The starting design was a 94-residue minibinder against a fluoroacetyl-CoA-specific thioesterase-like domain-containing protein from Dialister. All structures and binding outcomes below were computed, not measured.

Target sequence: MINLEDFLAVGQNAIARRVVQQSDCADNYENDFKGLLSTPRLIHWALDASIEAIDPYLPDDYASISLGVSFVHTAPTSIGMTVTVHAAIIAITDHDVTLDVKAWDEQGEIAHGTHRRAIVLKEDVLKKVEERARLLMIRQANEQIKEMN

Starting design: QESLVDRFANYYVRVISRDGDFLHVGLENEDGELAVVRIDLRTLTAEPADPAAYPYIFEYIDPARSRRRLRQRQKGNPIRFILRLAPRIARRRQ

Computed backbone of the complex, before any changes:
């Protein structure tokens, strides 16, 4: 188990910049406002910035994973505009990092929120995925035996 | 790089901010004066930068905790510390 404050510090931050393209837009939500940046895509960019504030500083066998997002998207942004997302570490616990996130375009702020990430040993996550798959296979086999009877 | 090492010899790292291929390192001296050094991660070179152009990098700093923790990690000249760290940070983008 590593001490996170050996690698990370409160205030450590990163920026992501993206130009809004058609594929970033909310056209799939069946509204009258085609050509506007979707909230899910903006959240994705906030996670990108959060990762860049954390993962490059970790030992190679560690990574961060998402635990939660609280995000308020307050203004629309059109295709062709540049969105800037800023993510800053505001708290570090034994295993978790909390970030403040903000985003703006050429016309001002468009979003703000918080994001929480766990710092994990990569092999532990892979072991958990394998165990969950094994348990599902056992349950399905038991259900097949039941149906035969 | 030597003149930059000498220029910031009495400074401490307060914050590290990543902006794509660049790091913006916020520095502070004992008088509370702030400075920014910009590191190009592709060339591993440093240049001074105007703190007024990067006000957001200092926005969320806990002054006491951040100063104590980063001073412990720095263990000397802040420019040499950051230039030692920068290659590792740059490789994590591959």

The binder's first strand paired with the target strand carrying Asn13 and Ile15. Binder loop residues Tyr56 and Tyr60 lay across the target's sheet near His86. The binder's second helix covered target Glu5 through Val10, and its third met target Asp55 through Asp60.

## Variant 1

Binding was modelled for p.Arg18Phe + p.Leu23Tyr + p.Glu59Asp, which hurt it severely. Binder Arg18 and Glu59 had formed salt bridges with target Glu52 and Lys102, respectively, while binder Leu23 only grazed target Tyr57. The variant could not be placed reliably, leaving the cause unresolved.

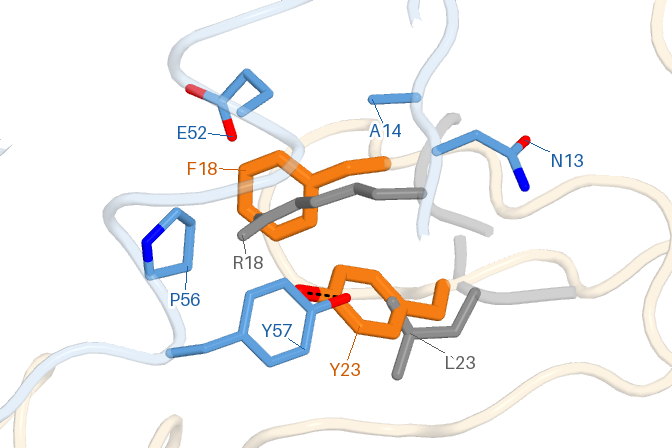
Changes p.Arg18Phe + p.Leu23Tyr near target Asn13, Glu52 and Tyr57, with old side chains gray, new ones orange and target residues blue. Dashes in these pictures mark polar contacts in a single prediction; the text counts only contacts that most of the models share.

## Variant 2

The changes p.Tyr60Arg + p.Arg92Asn left predicted affinity about the same and were not kept. Binder Arg60 traded broad aromatic packing for a salt bridge to target Asp100, close to the like charge of target Lys102. Binder Asn92 lost the bridge to target Asp60 but still bonded to the target backbone. Gains and losses may have cancelled.

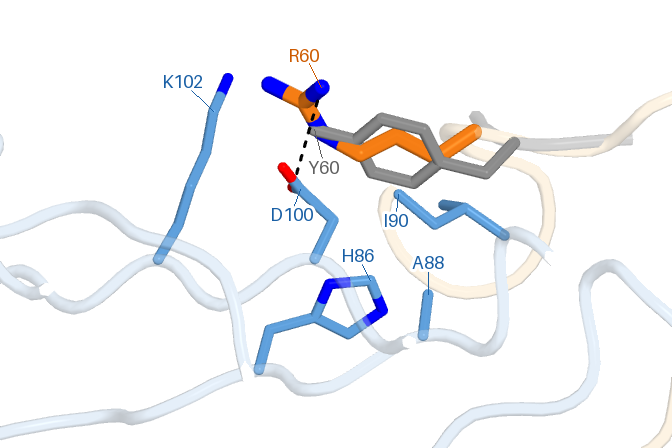
Change p.Tyr60Arg beside target His86, Asp100 and Lys102.

## Variant 3

Predicted affinity following p.Arg18Phe + p.Glu59Ile turned out lower. Binder Phe18 preserved the strand pairing and packed against target Glu52 and Pro56, while binder Ile59 merely brushed target Gly11. Both original salt bridges were gone, and the added packing apparently did not compensate.

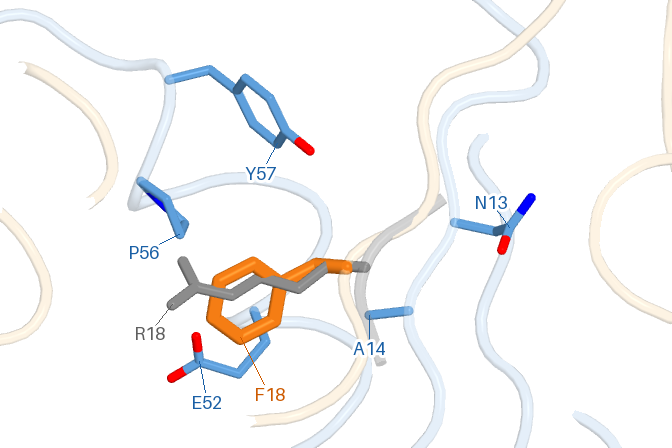
Change p.Arg18Phe beside target Ala14, Glu52 and Pro56.

## Variant 4

With p.Ile16Pro + p.Arg88Asn, binding was expected to decrease, and no dependable pose emerged. Binder Ile16 had paired with the backbone of target Asn13, and proline, lacking an amide hydrogen, suits such pairing poorly. Asparagine may also have been too short to replace binder Arg88's bonds to the backbone of target Tyr57 and Leu58.

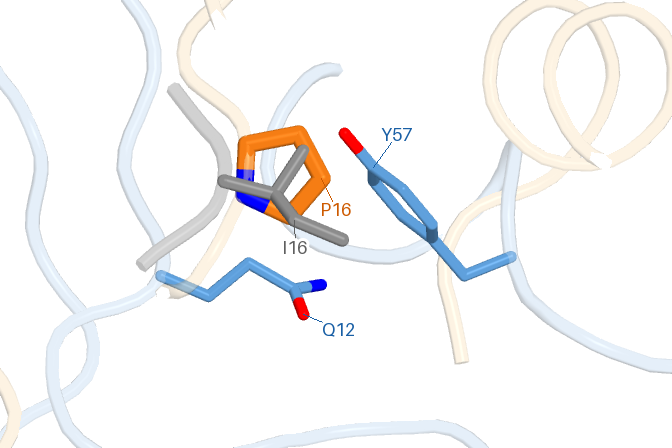
Change p.Ile16Pro near target Gln12 and Tyr57, overlaid on the earlier pose.

## Variant 5

For predicted binding, p.Gly20Arg + p.Ile57Gln + p.Arg65Asn was very harmful, and the binder's placement became uncertain. Binder Ile57 had made a backbone hydrogen bond to target Asn13, and binder Arg65 a salt bridge to target Glu5. Losing that charge, or the flexibility of binder Gly20 near target Ile15, could have contributed.

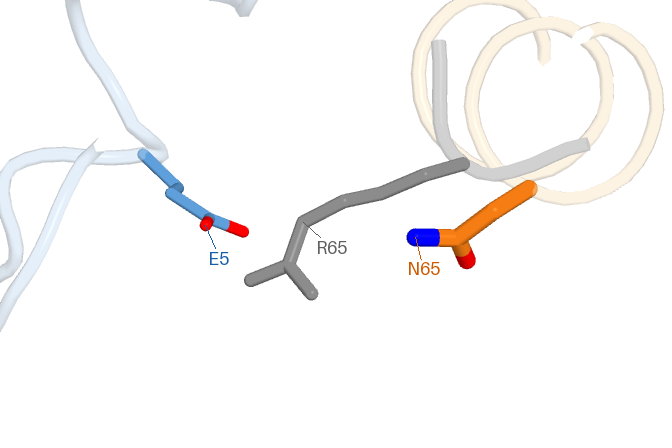
Change p.Arg65Asn near target Glu5, overlaid on the earlier pose.

## Variant 6

Against the running best, p.Arg18Leu + p.Ala64Glu was predicted to be stronger and took its place. Binder Leu18 kept the strand pairing and exchanged the salt bridge for packing on target Glu52 and Pro56. Binder Ile89 and Arg93 also came to rest on that proline, suggesting a better-filled nonpolar patch. Binder position 64 made no lasting contact before or after, although an indirect contribution remained possible.

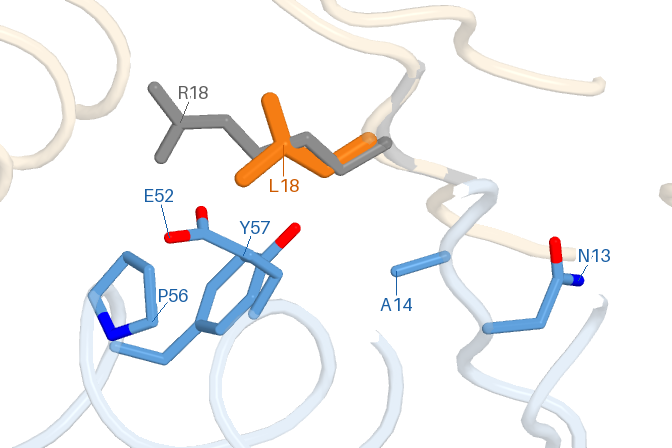
Change p.Arg18Leu beside target Glu52, Pro56 and Tyr57.

## Variant 7

Binding was computed for p.Ala53Asp + p.Arg92Lys, which neither helped nor hurt appreciably and was set aside. Binder position 53 stayed off the interface. Binder Lys92, like the arginine, bonded to the backbone around target Leu58. It also formed a salt bridge to target Asp60 as binder Arg91 lost its own, a plausibly even exchange.

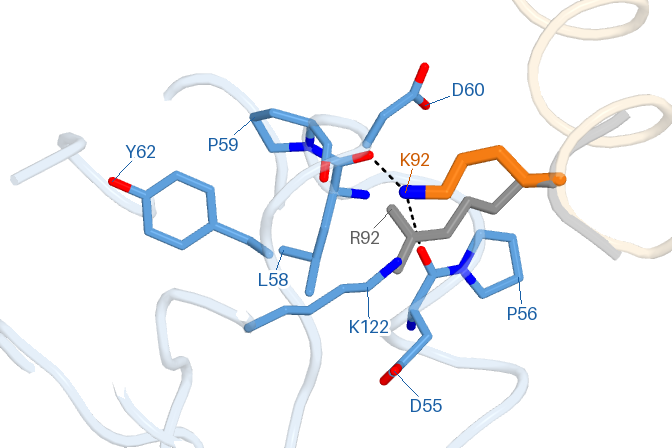
Change p.Arg92Lys among target Asp55, Leu58, Pro59 and Asp60.

## Variant 8

The changes p.Ile39Val + p.Tyr56Leu raised predicted affinity, giving a new running best. Binder Tyr56 had packed only on target Ile15 in the preceding design. Leucine also reached target His86 and Trp104 and made a backbone hydrogen bond to the histidine, so the smaller hydrophobic side chain may have let the loop settle closer. Binder position 39 remained out of contact, and its share was not isolated.

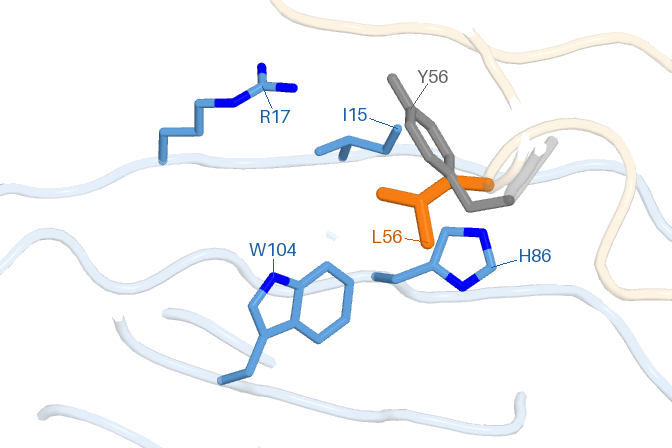
Change p.Tyr56Leu beside target Ile15, His86 and Trp104.

## Variant 9

Modelled affinity after p.Leu56Val + p.Tyr60Met + p.Ser66Asn came out lower. The shorter binder Val56 lost target Ile15 and the backbone bond to target His86. Binder Met60 still packed on the sheet but lacked the hydroxyl to bond with target Asp100, and binder Asn66 gave up the serine's contact with target Val10. The salt bridge from binder Glu59 also disappeared.

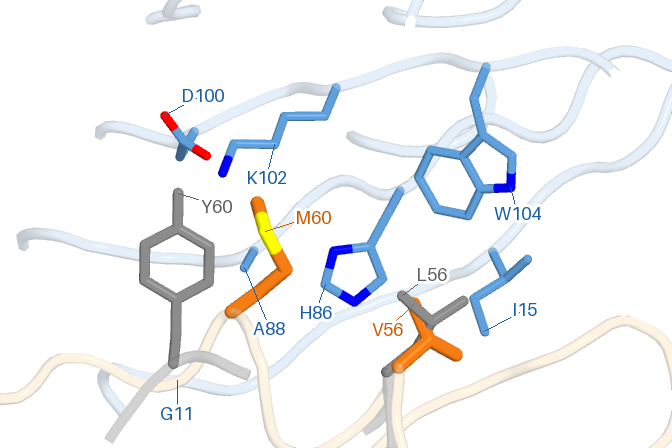
Changes p.Tyr60Met + p.Leu56Val near target Ile15, His86, Asp100 and Trp104.

## Variant 10

Once p.Arg69Glu + p.Arg73Lys was introduced, binding was expected to fall below the running best. Binder Glu69 lost the arginine's packing on target Glu5 and salt bridge to target Asp6, probably because a negative charge suited this acidic patch poorly. Binder Lys73 bonded to the backbone of target Glu5 but abandoned the arginine's hold on target Asp6 and Phe7.

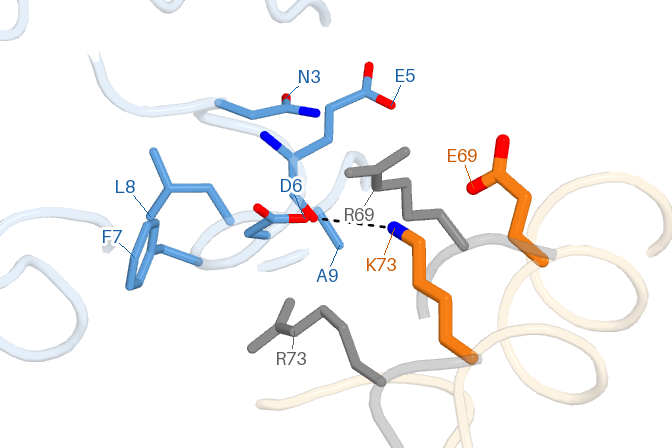
Changes p.Arg73Lys + p.Arg69Glu beside target Glu5, Asp6 and Phe7.

## Variant 11

For modelled binding, p.Tyr60Gln + p.Arg73Glu was highly detrimental. Binder Gln60 only skimmed target Gly11, forfeiting the tyrosine's packing and hydrogen bond. Binder Glu73 lost the arginine's contacts and brought a like charge near target Asp6. Two separate parts of the interface thus deteriorated together.

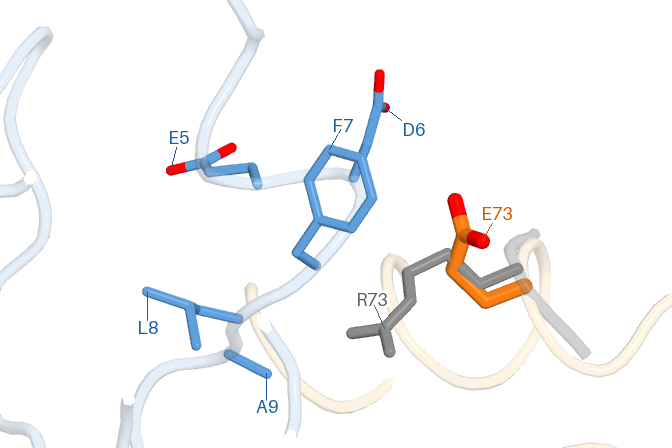
Change p.Arg73Glu near target Glu5, Asp6 and Phe7.

## Variant 12

Compared with the running best, p.Leu18Ile + p.Arg73Leu was predicted to be weaker. Binder Ile18 retained the strand pairing and contact with target Pro56, shifting from target Glu52 to Tyr57. Binder Leu73, with no side-chain hydrogen bond donors, hardly reached the target and seemed the likelier cause.

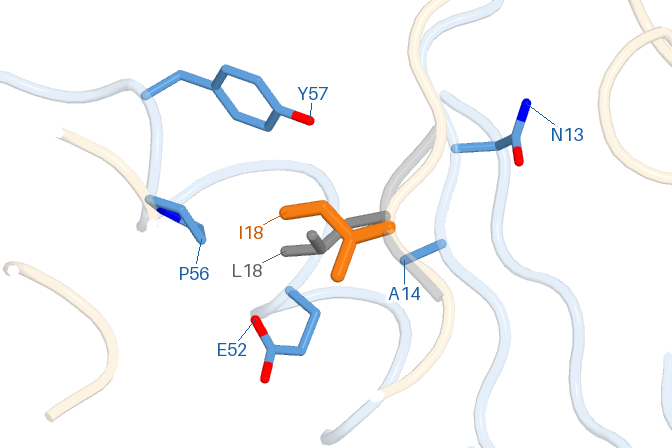
Change p.Leu18Ile beside target Glu52, Pro56 and Tyr57.

## Variant 13

Binding was predicted for p.Gly20Ala + p.Pro63Ile + p.Arg91Glu, which impaired it greatly and gave no trustworthy pose. Binder Gly20 had lain near target Ile15, binder Pro63 had packed on target Val10, and binder Arg91 had paired with target Asp60. Charge reversal or altered loop geometry could have been responsible.

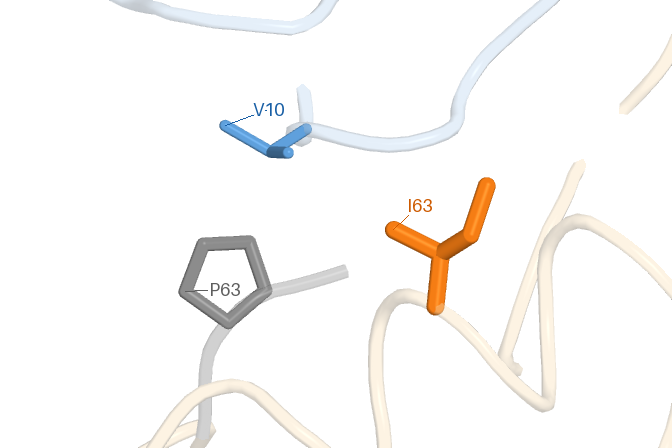
Change p.Pro63Ile near target Val10, overlaid on the earlier pose.

## Variant 14

The changes p.Val15Phe + p.Leu56Ile + p.Leu85Tyr sharply lowered predicted affinity. Binder Ile56 kept only target Trp104, suggesting that a side chain branched near the backbone, like valine earlier, fitted less well than leucine. Binder Phe15 remained peripheral. Binder Tyr85 added hydrogen bonds to the backbone of target Phe7 and Tyr57, but binder Ile57, Glu59 and Arg65 lost their polar contacts.

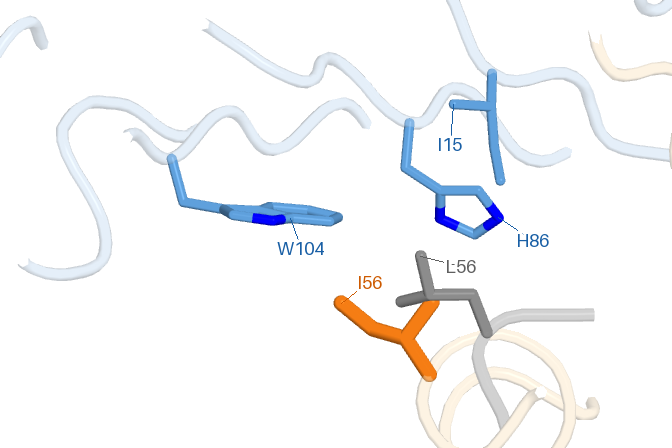
Change p.Leu56Ile beside target Ile15, His86 and Trp104.

## Variant 15

Computed affinity following p.Asp19Glu + p.Leu70Phe proved lower. Binder Glu19 still packed on target Ile15 but lacked the aspartate's salt bridge to target Arg17. Binder Phe70 touched target Ala9 as leucine had, while binder Ser66 left target Val10. The bulkier ring may have shifted the helix.

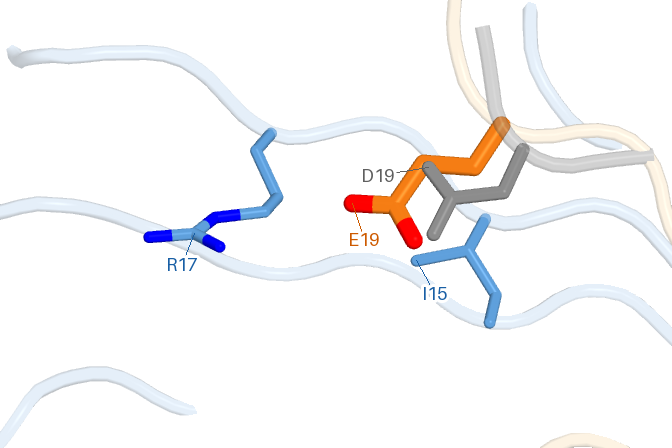
Change p.Asp19Glu beside target Ile15 and Arg17.

## Variant 16

With p.Ile57Val + p.Arg69Leu, binding was expected to decline. Binder Val57 preserved the backbone bond to target Asn13. Binder Leu69 still packed on target Glu5 but could not form the salt bridge to target Asp6, again suggesting that positive charge mattered there.

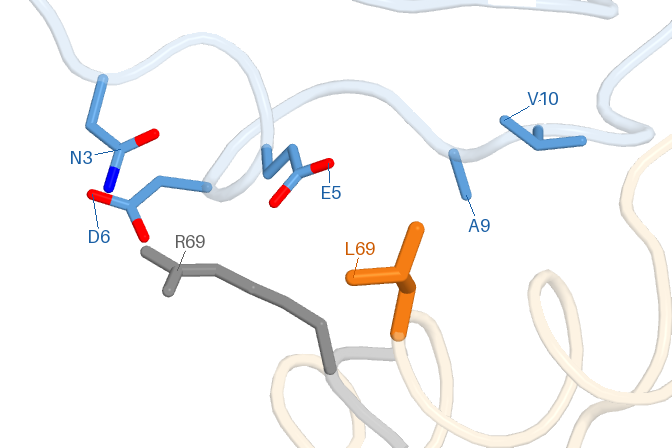
Change p.Arg69Leu beside target Glu5 and Asp6.

## Variant 17

For predicted binding, p.Asp19Glu + p.Pro87Glu + p.Arg92Lys was beneficial, and it became the running best. Binder Glu19 this time retained the bridge to target Arg17. Binder Lys92 made fewer contacts than arginine, bonding to the backbone of target Asp55 and Leu58, but avoided the like charge of target Lys122. The contacts did not clearly explain the gain. Binder position 87 touched no target residue steadily, although replacing its proline may have steadied the third helix.

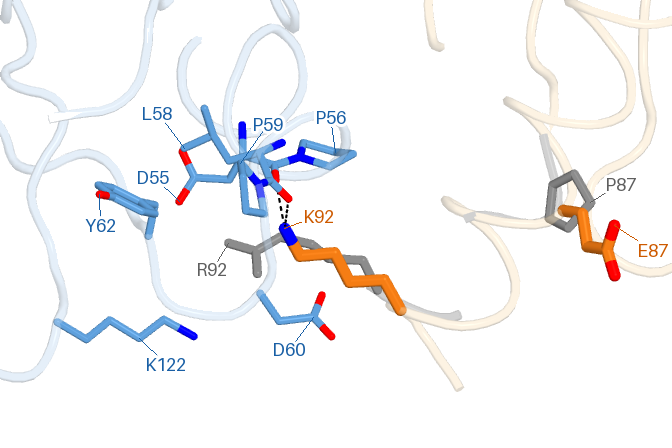
Changes p.Arg92Lys + p.Pro87Glu near target Asp55, Leu58, Asp60 and Lys122.

## Variant 18

Relative to the running best, p.Val5Arg + p.Ile16Ala + p.Phe58Met was predicted to be far weaker. Binder Ala16 kept its contacts with target Asn13 and Tyr57, and binder positions 5 and 58 stayed off the interface. However, binder Ile57, Pro63 and Arg88 lost contacts, possibly reflecting disturbed packing within the binder.

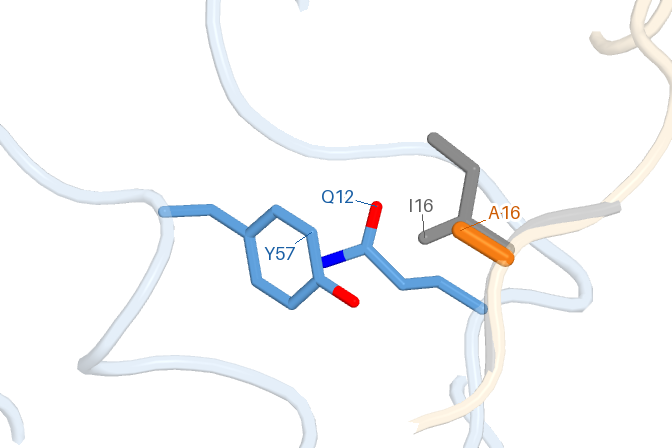
Change p.Ile16Ala near target Gln12 and Tyr57.

## Final design

The overall best was variant 17, carrying p.Arg18Leu + p.Asp19Glu + p.Ile39Val + p.Tyr56Leu + p.Ala64Glu + p.Pro87Glu + p.Arg92Lys. It was predicted to bind far better than the start, with a confidently modelled interface.

Final sequence: QESLVDRFANYYVRVISLEGDFLHVGLENEDGELAVVRVDLRTLTAEPADPAAYPLIFEYIDPERSRRRLRQRQKGNPIRFILRLAERIARKRQ

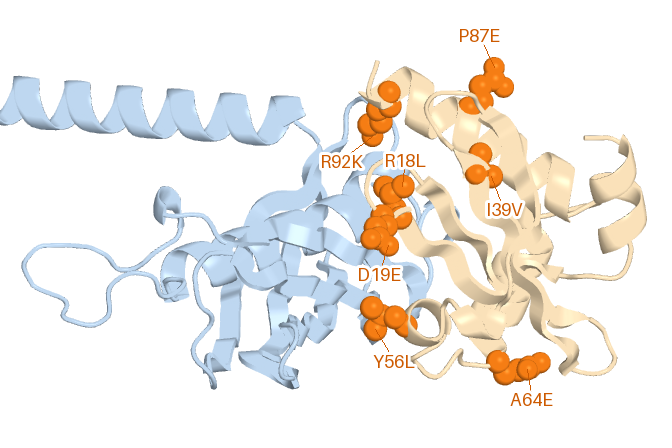
The final complex, with the target pale blue, the binder pale orange and side chains differing from the start as orange spheres.

## What the predictions favored

Since changes always came in groups, individual preferences remained inferences. The predictions favored a binder strand paired with target Asn13 and Ile15, with binder Ile16 against target Tyr57, Leu18 against target Pro56, and an acidic residue at binder position 19 facing target Arg17. On the target's sheet, they favored binder Leu56 between target Ile15, His86 and Trp104, and binder Glu59 opposite target Lys102. Binder Tyr60 supplied packing and a hydrogen bond to target Asp100, although arginine appeared tolerable in one pairing.

Target Glu5, Asp6 and Phe7 appeared to prefer arginines at binder positions 65, 69 and 73. The backbone from target Asp55 to Leu58 suited hydrogen bond donors such as binder Arg88 and Lys92. The predictions argued against proline in the pairing strand, valine or isoleucine at binder position 56, replacing binder Gly20, and acidic or nonpolar residues at binder positions 69 and 73.